The target is a YlbF family regulator: MRQVINESKQLNEHIRASEEYRTYLRTKQALLENEELSRHLQEFRAKNYELQNRQGVNPYDEMIELTREYDELLHNSVVSDFLQAEQQICKLLQRVFDSIAEGLEFDYINE

The starting design is a 76-residue minibinder: MFKILRILAKIAKKKGLDKEAEEIEKFMRQQQRYEGRLKEYAKNNGKNSKKVKIQIKELNADAMKFIFKYLKILFQ

Predicted starting complex, target first:
Amino acid sequence: MRQVINESKQLNEHIRASEEYRTYLRTKQALLENEELSRHLQEFRAKNYELQNRQGVNPYDEMIELTREYDELLHNSVVSDFLQAEQQICKLLQRVFDSIAEGLEFDYINE
Amino acid sequence: MFKILRILAKIAKKKGLDKEAEEIEKFMRQQQRYEGRLKEYAKNNGKNSKKVKIQIKELNADAMKFIFKYLKILFQ
């Protein structure tokens, strides 16, 4: 137990020191300092989330149209830099979680 | 991604957090359905593939935020 916990703390430290995480924090800070861009991106994400959770409707045409509607925002350099950095840290974390979960079984009996 | 979410749902059930487990399972089903539909859309409509990629990136970001939310709830 203690060794596994120590290794997990080291992994966290390596993630926090990674270029992916540091770039994410830097681009996020730049976005948050621009209140109008931050508000506008939050608006896009709120509308997009609502479309994703709508029942009984085929929403993907509407989501593609929403992306077209917000094209200028999504290609703004501050926003685009943040979204690209967010994608990279997401990819890193997904690979980390997949590696941790690989081959582990946990209470799958009769589930 | 779905592997970790399934594990989180099992942990929530074991802790007696049935509402949280249901939320995680619902999220997993919605994410899988929506990702599949976006990939199918990209195969049938190549001219919108860039916008589909943006939407897939949003799904992945949402899933990661959801994972971190429930990590805090389950292991606070």
């Amino acid at each position: 137990m203690r060794q596994v916990i120590n290794e997990s703390k080291q992994l966290n430290e390596h993630i926090r020191a990674s270029e992916e995480y540091r770039t994410y924090l830097r681009t996020k800070q730049a976005l948050l300092e621009n209140e109008e861009l931050s508000r506008h991106l939050q608006e896009f994400r709120a509308k997009n989330y609502e479309l994703q959770n709508r029942q009984g409707v085929n929403p993907y045409d509407e989501m593609i149209e929403l992306t077209r509607e917000y094209d200028e925002l999504l290609h703004n350099s501050v926003v685009s830099d943040f979204l690209q950095a967010e994608q990279q840290i997401c990819k890193l974390l997904q690979r980390v979680f997949d590696s941790i979960a690989e081959g582990l079984e946990f209470d799958y009996i009769n589930e | 991604m779905f592997k970790i979410l399934r594990i989180l749902a099992k942990i929530a059930k074991k802790k007696g957090l049935d509402k949280e487990a249901e939320e995680i399972e619902k999220f997993m089903r919605q994410q899988q359905r929506y990702e599949g539909r976006l990939k199918e859309y990209a195969k049938n409509n190549g001219k919108n593939s860039k916008k589909v990629k943006i939407q897939i990136k949003e799904l992945n970001a949402d899933a990661m935020k959801f994972i971190f939310k429930y990590l805090k709830i389950l292991f606070q």

The site spans several target helices and a loop. It mixes nonpolar and aromatic side chains, including Tyr60, Ile64, Phe97 and Phe106, with charged ones such as Arg45, Arg68 and Glu86. The binder faces it with three helices, the third making most of the contact.

All structures and binding outcomes here are computed, and none has been measured. Each variant mutates the reference, meaning the best binder so far, and its mutations carry forward only if it becomes the new reference.

## Positions 51 and 57

With arginine in place of Lys51 and asparagine in place of Lys57, does binding match, exceed or fall short of the starting design's?

Prediction: It exceeds it, and this variant becomes the reference. Arg51 keeps lysine's contacts with target Ile64, Thr67 and Arg68 and adds a salt bridge to Asp71. Asn57 still rests against target Gln87, without lysine's side-chain hydrogen bond. Arginine's longer reach plausibly helps, though the mutations arrive together.

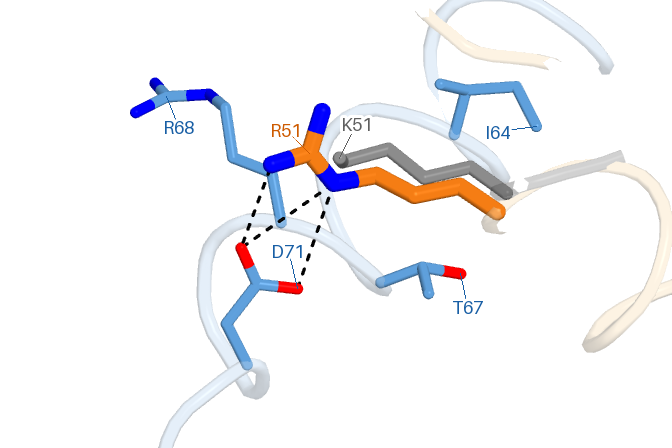
Arginine (orange) in place of Lys51 (gray), with target Ile64, Thr67, Arg68 and Asp71 (blue). The close-ups each come from a single predicted structure, whose polar contacts are dashed; a bond that most other predictions lack is treated as absent in the text.

## Positions 6 and 37

Do lysine in place of Arg6 and aspartate in place of Arg37 make the binder stickier?

Prediction: Yes, stickier, and both carry forward. Arg37 simply lies against target Tyr60, whereas Asp37 also hydrogen bonds to it, a natural pairing of carboxylate and hydroxyl. Position 6 has no lasting contact either way, making Asp37 the likelier contributor.

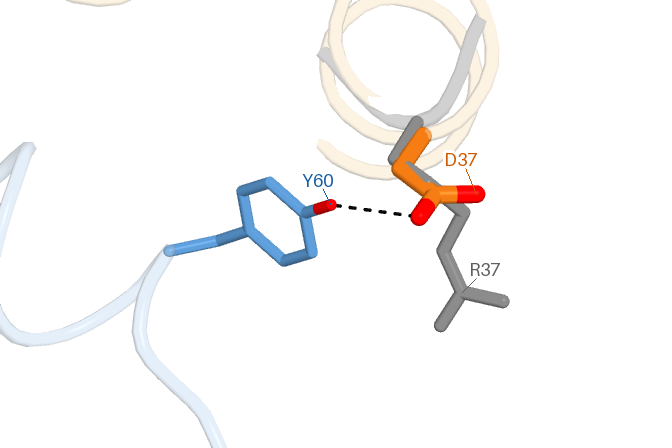
Aspartate in place of Arg37, beside target Tyr60.

## Positions 3, 10 and 38

Is binding worse with phenylalanine in place of Lys3, serine in place of Lys10 and isoleucine in place of Leu38?

Prediction: Yes, it is worse. Ser10 gives up lysine's salt bridge to target Asp107. Phe3 gains contact with target Ala101, and position 38 stays against target Tyr60. The lost bridge may matter when nothing replaces it, but any of the three could be responsible.

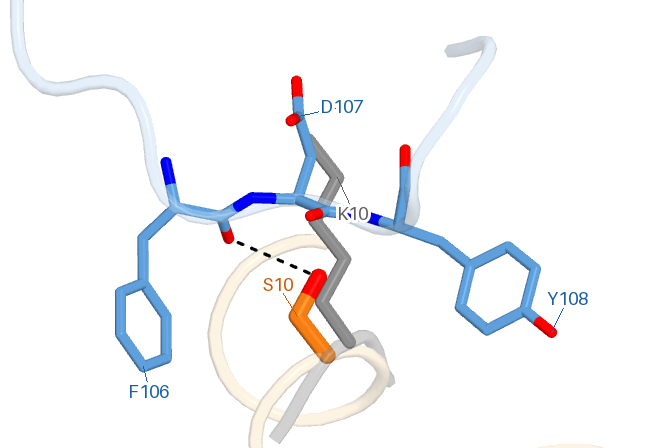
Serine in place of Lys10, near target Phe106, Asp107 and Tyr108.

## Positions 48 and 63

Do aspartate in place of Asn48 and threonine in place of Ala63 weaken or strengthen the binder's grip?

Prediction: Neither, so the reference stands. Asp48 stays against target Ile64 and adds a salt bridge to Arg68, while position 63 remains out of contact. Pairing charges means partly stripping them of water, which may cancel the benefit.

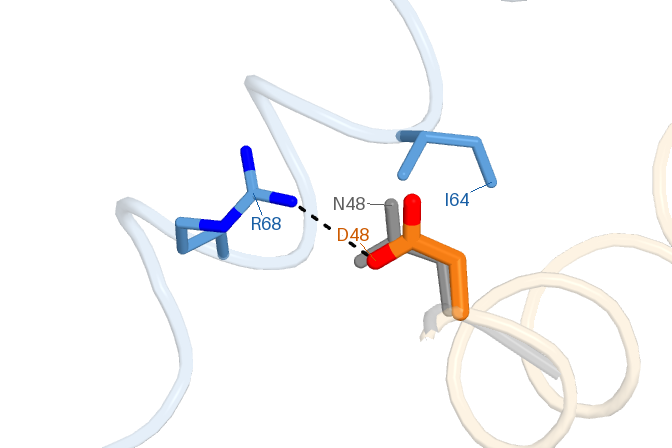
Aspartate in place of binder Asn48, with target Ile64 and Arg68.

## Positions 54 and 64

With leucine in place of Ile54 and valine in place of Met64, does the variant retain the reference's binding?

Prediction: It retains it, and neither mutation is kept. Leu54 adds target Phe44 to its contacts with Thr67 and Leu74. The shorter Val64 holds target Cys90 and Leu93 but loses Gln94 and Phe97. The changes may offset each other, or both may matter little.

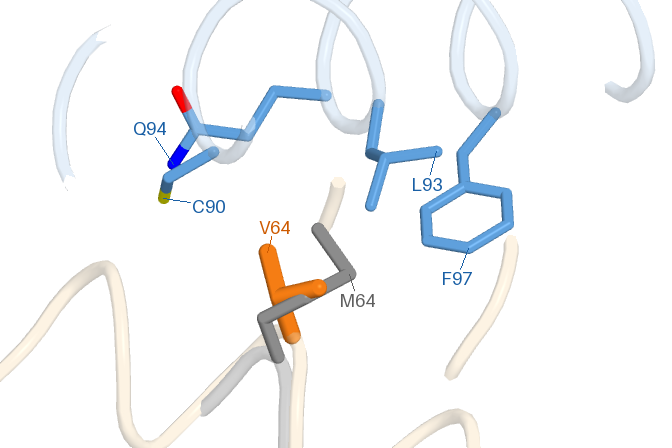
Valine in place of Met64, with target Cys90, Leu93, Gln94 and Phe97.

## Positions 33 and 34

Is the binder stickier with leucine in place of Arg33 and arginine in place of Tyr34?

Prediction: No, about equally sticky. Arg34 preserves tyrosine's hydrogen bond to the backbone of target Gln52 but loses contact with Tyr60, which position 33 only grazes before and after. A ring at 34 appears dispensable.

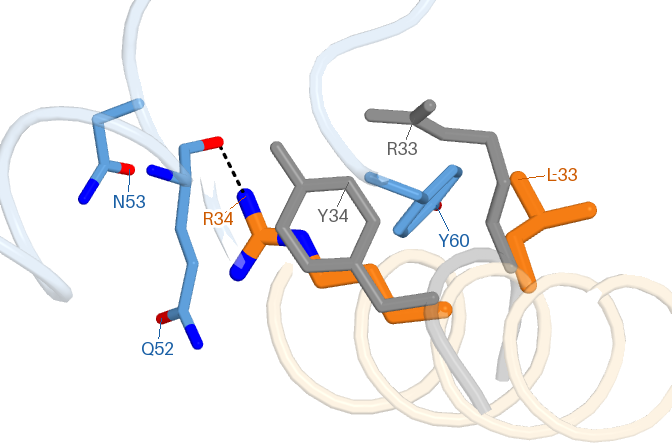
Arginine in place of Tyr34 and leucine in place of Arg33, near target Gln52, Asn53 and Tyr60.

## Positions 1 and 41

Does binding suffer with glutamine in place of both Met1 and Tyr41?

Prediction: Yes, it suffers. Tyr41 lies across target Tyr60, Asp61 and Ile64 and hydrogen bonds to Asp61; glutamine reaches only Tyr60. Binder Tyr34 and Asp37 also lose their hold on that tyrosine, suggesting that Tyr41 organizes the patch. Position 1 loosens from target Gln94 as well, which could contribute.

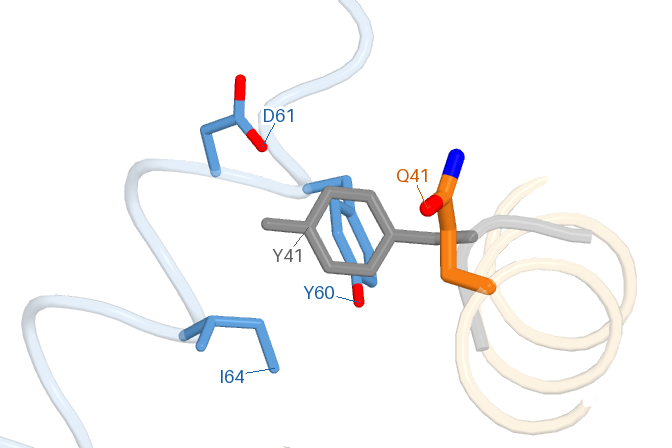
Glutamine in place of Tyr41, with target Tyr60, Asp61 and Ile64.

## Positions 51 and 59

Do glutamine in place of Arg51 and phenylalanine in place of Leu59 loosen or tighten the grip?

Prediction: They loosen it. Neutral Gln51 keeps arginine's packing but cannot form the salt bridge to target Asp71. Phe59 gains contact with target Gln52 and Met63. This fits a useful role for the bridge, although extra bulk at 59 may carry its own cost.

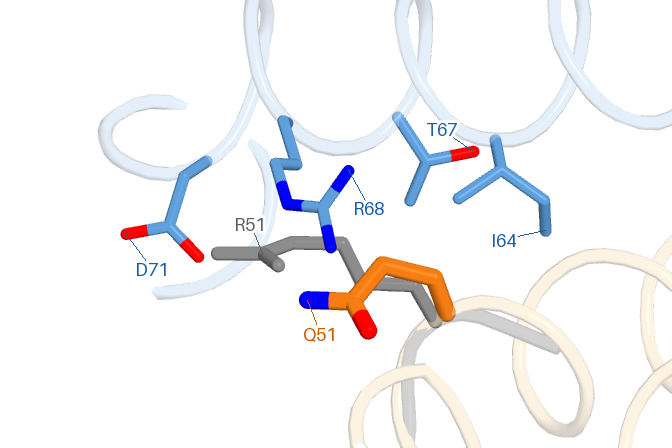
Glutamine in place of Arg51, with target Ile64, Thr67, Arg68 and Asp71.

## Positions 59 and 68

With arginine in place of Leu59 and alanine in place of Phe68, how does binding compare with the reference's?

Prediction: It falls short. Phe68 nestles against target Leu93 and Phe97, beyond the reach of alanine's methyl group. Arg59 gains a hydrogen bond to target Gln52. Uncovering the hydrophobic patch is a likely cost, though not an isolated one.

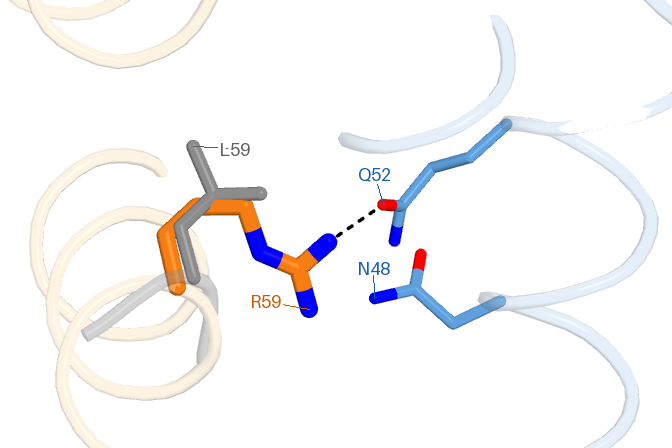
Arginine in place of Leu59, near target Asn48 and Gln52.

## Positions 55 and 59

Do methionine in place of Gln55 and phenylalanine in place of Leu59 make a stickier binder?

Prediction: No, a less sticky one. Gln55 hydrogen bonds to target Asn48, Thr67 and the backbone of Met63. Methionine occupies that space without those bonds, while Phe59 only brushes target Gln52. Binder Tyr34 and Ile54 lose contacts too, so the fault may lie in a wider shift in fit.

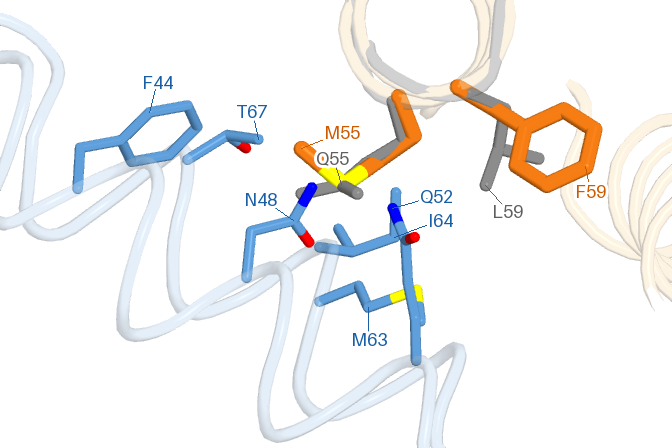
Methionine in place of Gln55 and phenylalanine in place of Leu59, near target Asn48, Gln52, Met63 and Thr67.

## Positions 3 and 37

Is the variant with glutamate in place of Lys3 and histidine in place of Asp37 a poorer binder?

Prediction: Yes, poorer. His37 touches target Tyr60 but loses aspartate's hydrogen bond, again suggesting that the bond is useful. Position 3 hardly meets the target in either form, though its charge reversal could also count.

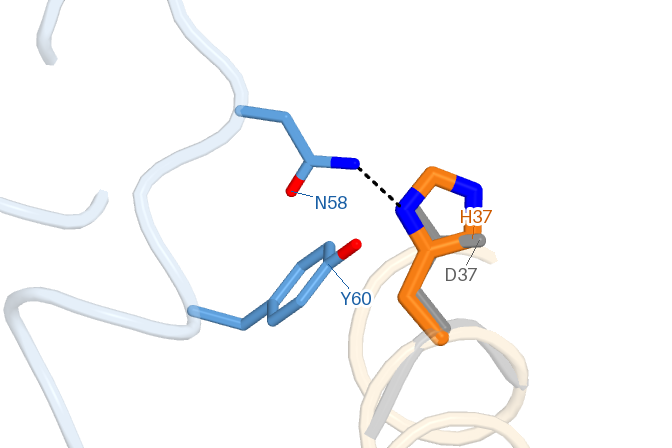
Histidine in place of Asp37, with target Asn58 and Tyr60.

## Positions 55 and 65

What happens to the grip with leucine in place of Gln55 and alanine in place of Lys65?

Prediction: It is essentially unchanged. Leu55 sits against target Met63 and Thr67 without glutamine's hydrogen bonds, and Ala65 drops both a salt bridge to target Glu86 and a likely repulsion from Arg45. New hydrogen bonds elsewhere, including one from binder Arg51 to the backbone of target Thr67, may compensate.

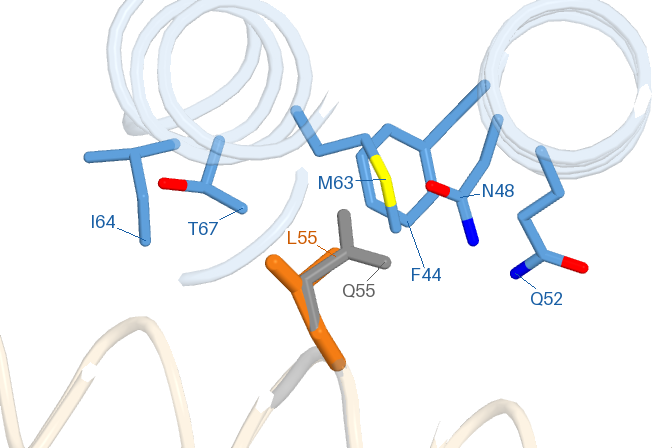
Leucine in place of Gln55, near target Asn48, Met63 and Thr67.

## Positions 4, 10, 14 and 64

Take phenylalanine in place of Ile4, aspartate in place of Lys10, leucine in place of Lys14 and valine in place of Met64. Does binding match, exceed or trail the reference's?

Prediction: It exceeds it, and all four carry forward. Phe4 extends from target Phe97 to Ile100 and Ala101. Leu14 meets target Phe106 and Tyr108, where lysine had no stable contact. Asp10 settles against the same loop, despite trading a salt bridge for like charges near target Asp107 and Glu111. Val64 again sheds contacts. Broader hydrophobic burial by the first helix is a reasonable explanation for the combined gain.

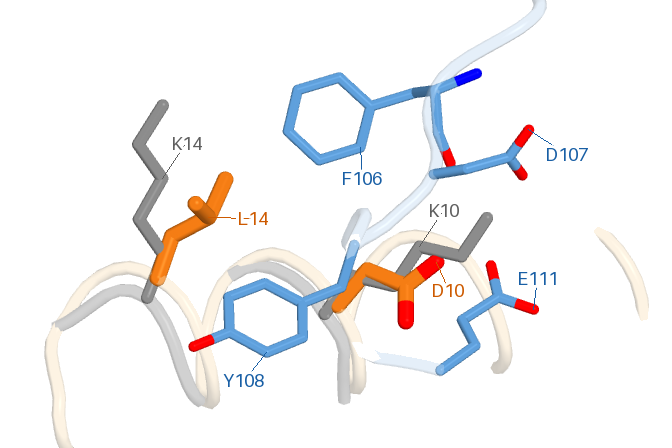
Aspartate in place of Lys10 and leucine in place of Lys14, with target Phe106, Asp107, Tyr108 and Glu111.

## Positions 34, 60 and 62

Do phenylalanine in place of Tyr34, leucine in place of Asn60 and glutamate in place of Asp62 add stickiness?

Prediction: Yes, and this becomes the reference. Leu60 lies against target Cys90, Lys91 and Gln94, a surface asparagine only skims. The longer Glu62 reaches target Gln52 with a hydrogen bond. Phe34 loses tyrosine's bond to that residue's backbone but picks up target Pro59. Each could contribute.

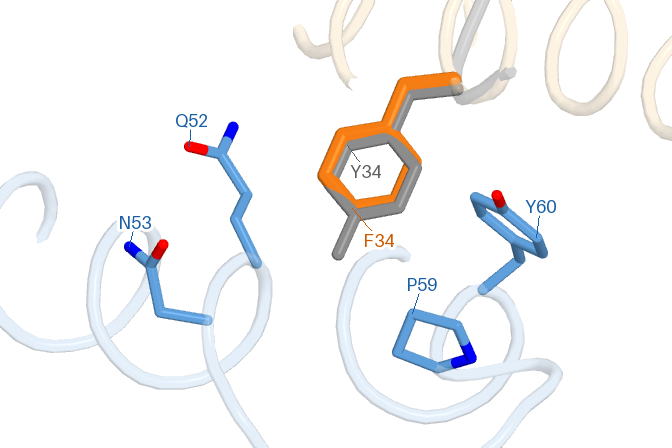
Phenylalanine in place of Tyr34, with target Gln52, Asn53, Pro59 and Tyr60.

## Positions 3, 30 and 59

Is binding worse with arginine in place of Lys3, tyrosine in place of Gln30 and tryptophan in place of Leu59?

Prediction: Yes, it is worse. Arg3 loosens the contact that Lys3 now makes with target Ala101. Tyr30 hydrogen bonds to the target's Gln55, but Trp59 gains no packing and binder Glu62 loses its bond to target Gln52. The losses may outweigh the new bond.

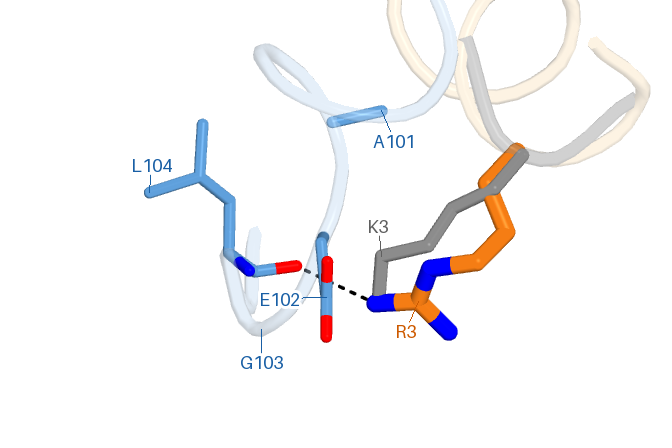
Arginine in place of Lys3, near target Ala101, Glu102, Gly103 and Leu104.

## Positions 30 and 34

Do lysine in place of Gln30 and leucine in place of Phe34 weaken or strengthen the grip?

Prediction: Neither, and the reference stays. Leu34 keeps target Gln52 but lets go of Pro59 and Tyr60. Lys30 turns a glancing contact with target Gln52 into a hydrogen bond, perhaps balancing the loss.

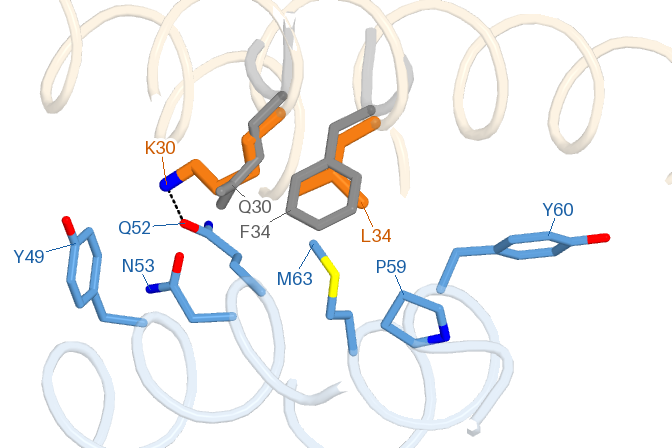
Leucine in place of Phe34 and lysine in place of Gln30, near target Gln52, Pro59 and Tyr60.

## Positions 55 and 65 revisited

With lysine in place of Gln55 and arginine in place of Lys65, is the reference's binding retained?

Prediction: No, the variant falls short. Lys55 hydrogen bonds to target Asn48 and Gln52, giving up the bonds to Thr67 and the Met63 backbone. Arg65 keeps lysine's contacts, so suspicion falls on placing a charge beside the target's nonpolar Met63.

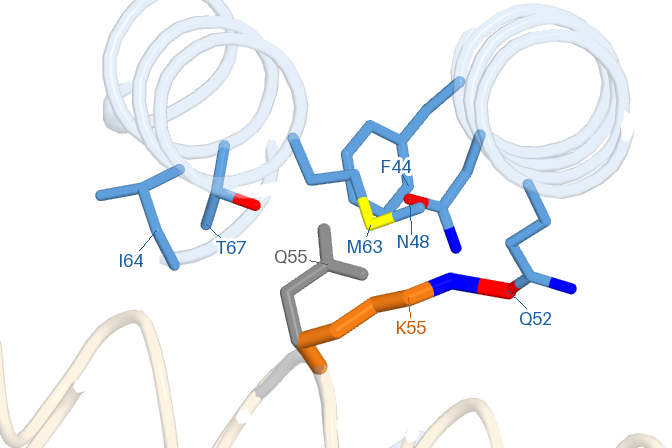
Lysine in place of Gln55, near target Asn48, Gln52, Met63 and Thr67.

## Positions 55 and 60

Is the binder stickier with arginine in place of Gln55 and isoleucine in place of Leu60?

Prediction: No, less sticky. Like lysine, Arg55 bonds to target Asn48 and Gln52 and leaves Thr67. Ile60, branched closer to the backbone, keeps target Gln94 but loses Cys90 and Lys91. Both charge and shape may be involved.

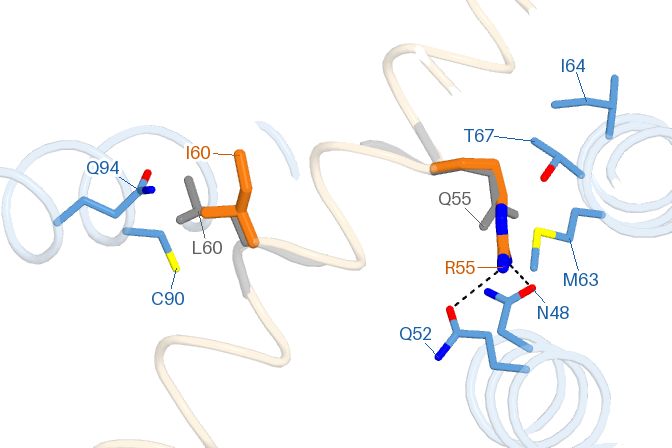
Arginine in place of Gln55 and isoleucine in place of Leu60, near target Asn48, Gln52, Cys90 and Gln94.

## Positions 34 and 55

Does binding worsen with asparagine in place of Phe34 and leucine in place of Gln55?

Prediction: No, it is equivalent, and the reference stands. Asn34 exchanges ring packing for hydrogen bonds to target Tyr60 and the Gln52 backbone. Leu55 again rests on target Met63 and Thr67 while binder Arg51 gains bonds to the latter, possibly making up for those glutamine supplied.

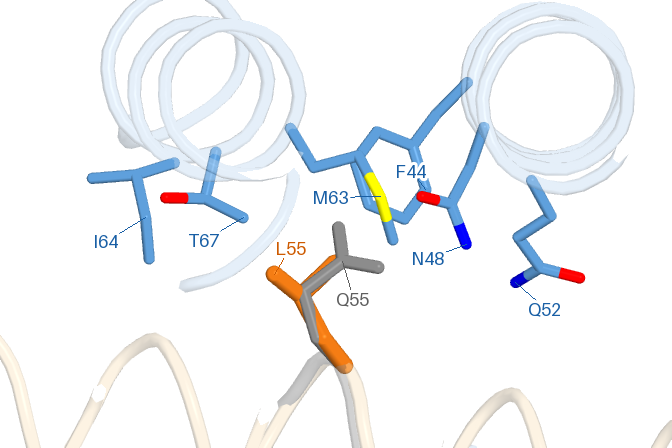
Leucine in place of Gln55, near target Phe44, Asn48, Met63 and Thr67.

## What this target wants

The best design comes from the variant at positions 34, 60 and 62, and is predicted to bind far better than the start: MFKFLKILADIAKLKGLDKEAEEIEKFMRQQQRFEGDLKEYAKNNGKNSKRVKIQINELLAEAVKFIFKYLKILFQ

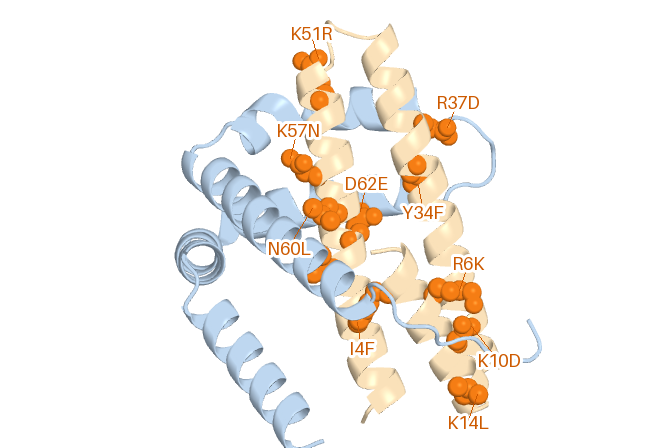
The final complex, with the target pale blue, the binder pale orange and side chains that differ from the start as orange spheres.

Because mutations always come in groups here, lessons about single positions are inferences. The predictions favor broad hydrophobic coverage: binder Phe4 and Phe68 around target Phe97, binder Leu14 against target Phe106 and Tyr108, and binder Leu60 along target Cys90, Lys91 and Gln94. They also favor well-placed polar partners, namely arginine at 51 for target Asp71, aspartate at 37 for target Tyr60, and tyrosine at 41 for target Asp61 and the surface around it.

Other binder positions look more forgiving. Position 34 accepts aromatic, aliphatic and polar side chains, 64 takes methionine or valine, and 55 takes glutamine or leucine.

The predictions argue against a positive charge at 55 and against removing the rings at 41 or 68. Every variant that enlarges Leu59 or replaces Lys3 also fares worse, though the contacts do not fully explain why. An extra salt bridge or hydrogen bond is no guarantee of better predicted binding, and the favored designs add contacts while keeping the packing around target Tyr60 and Phe97.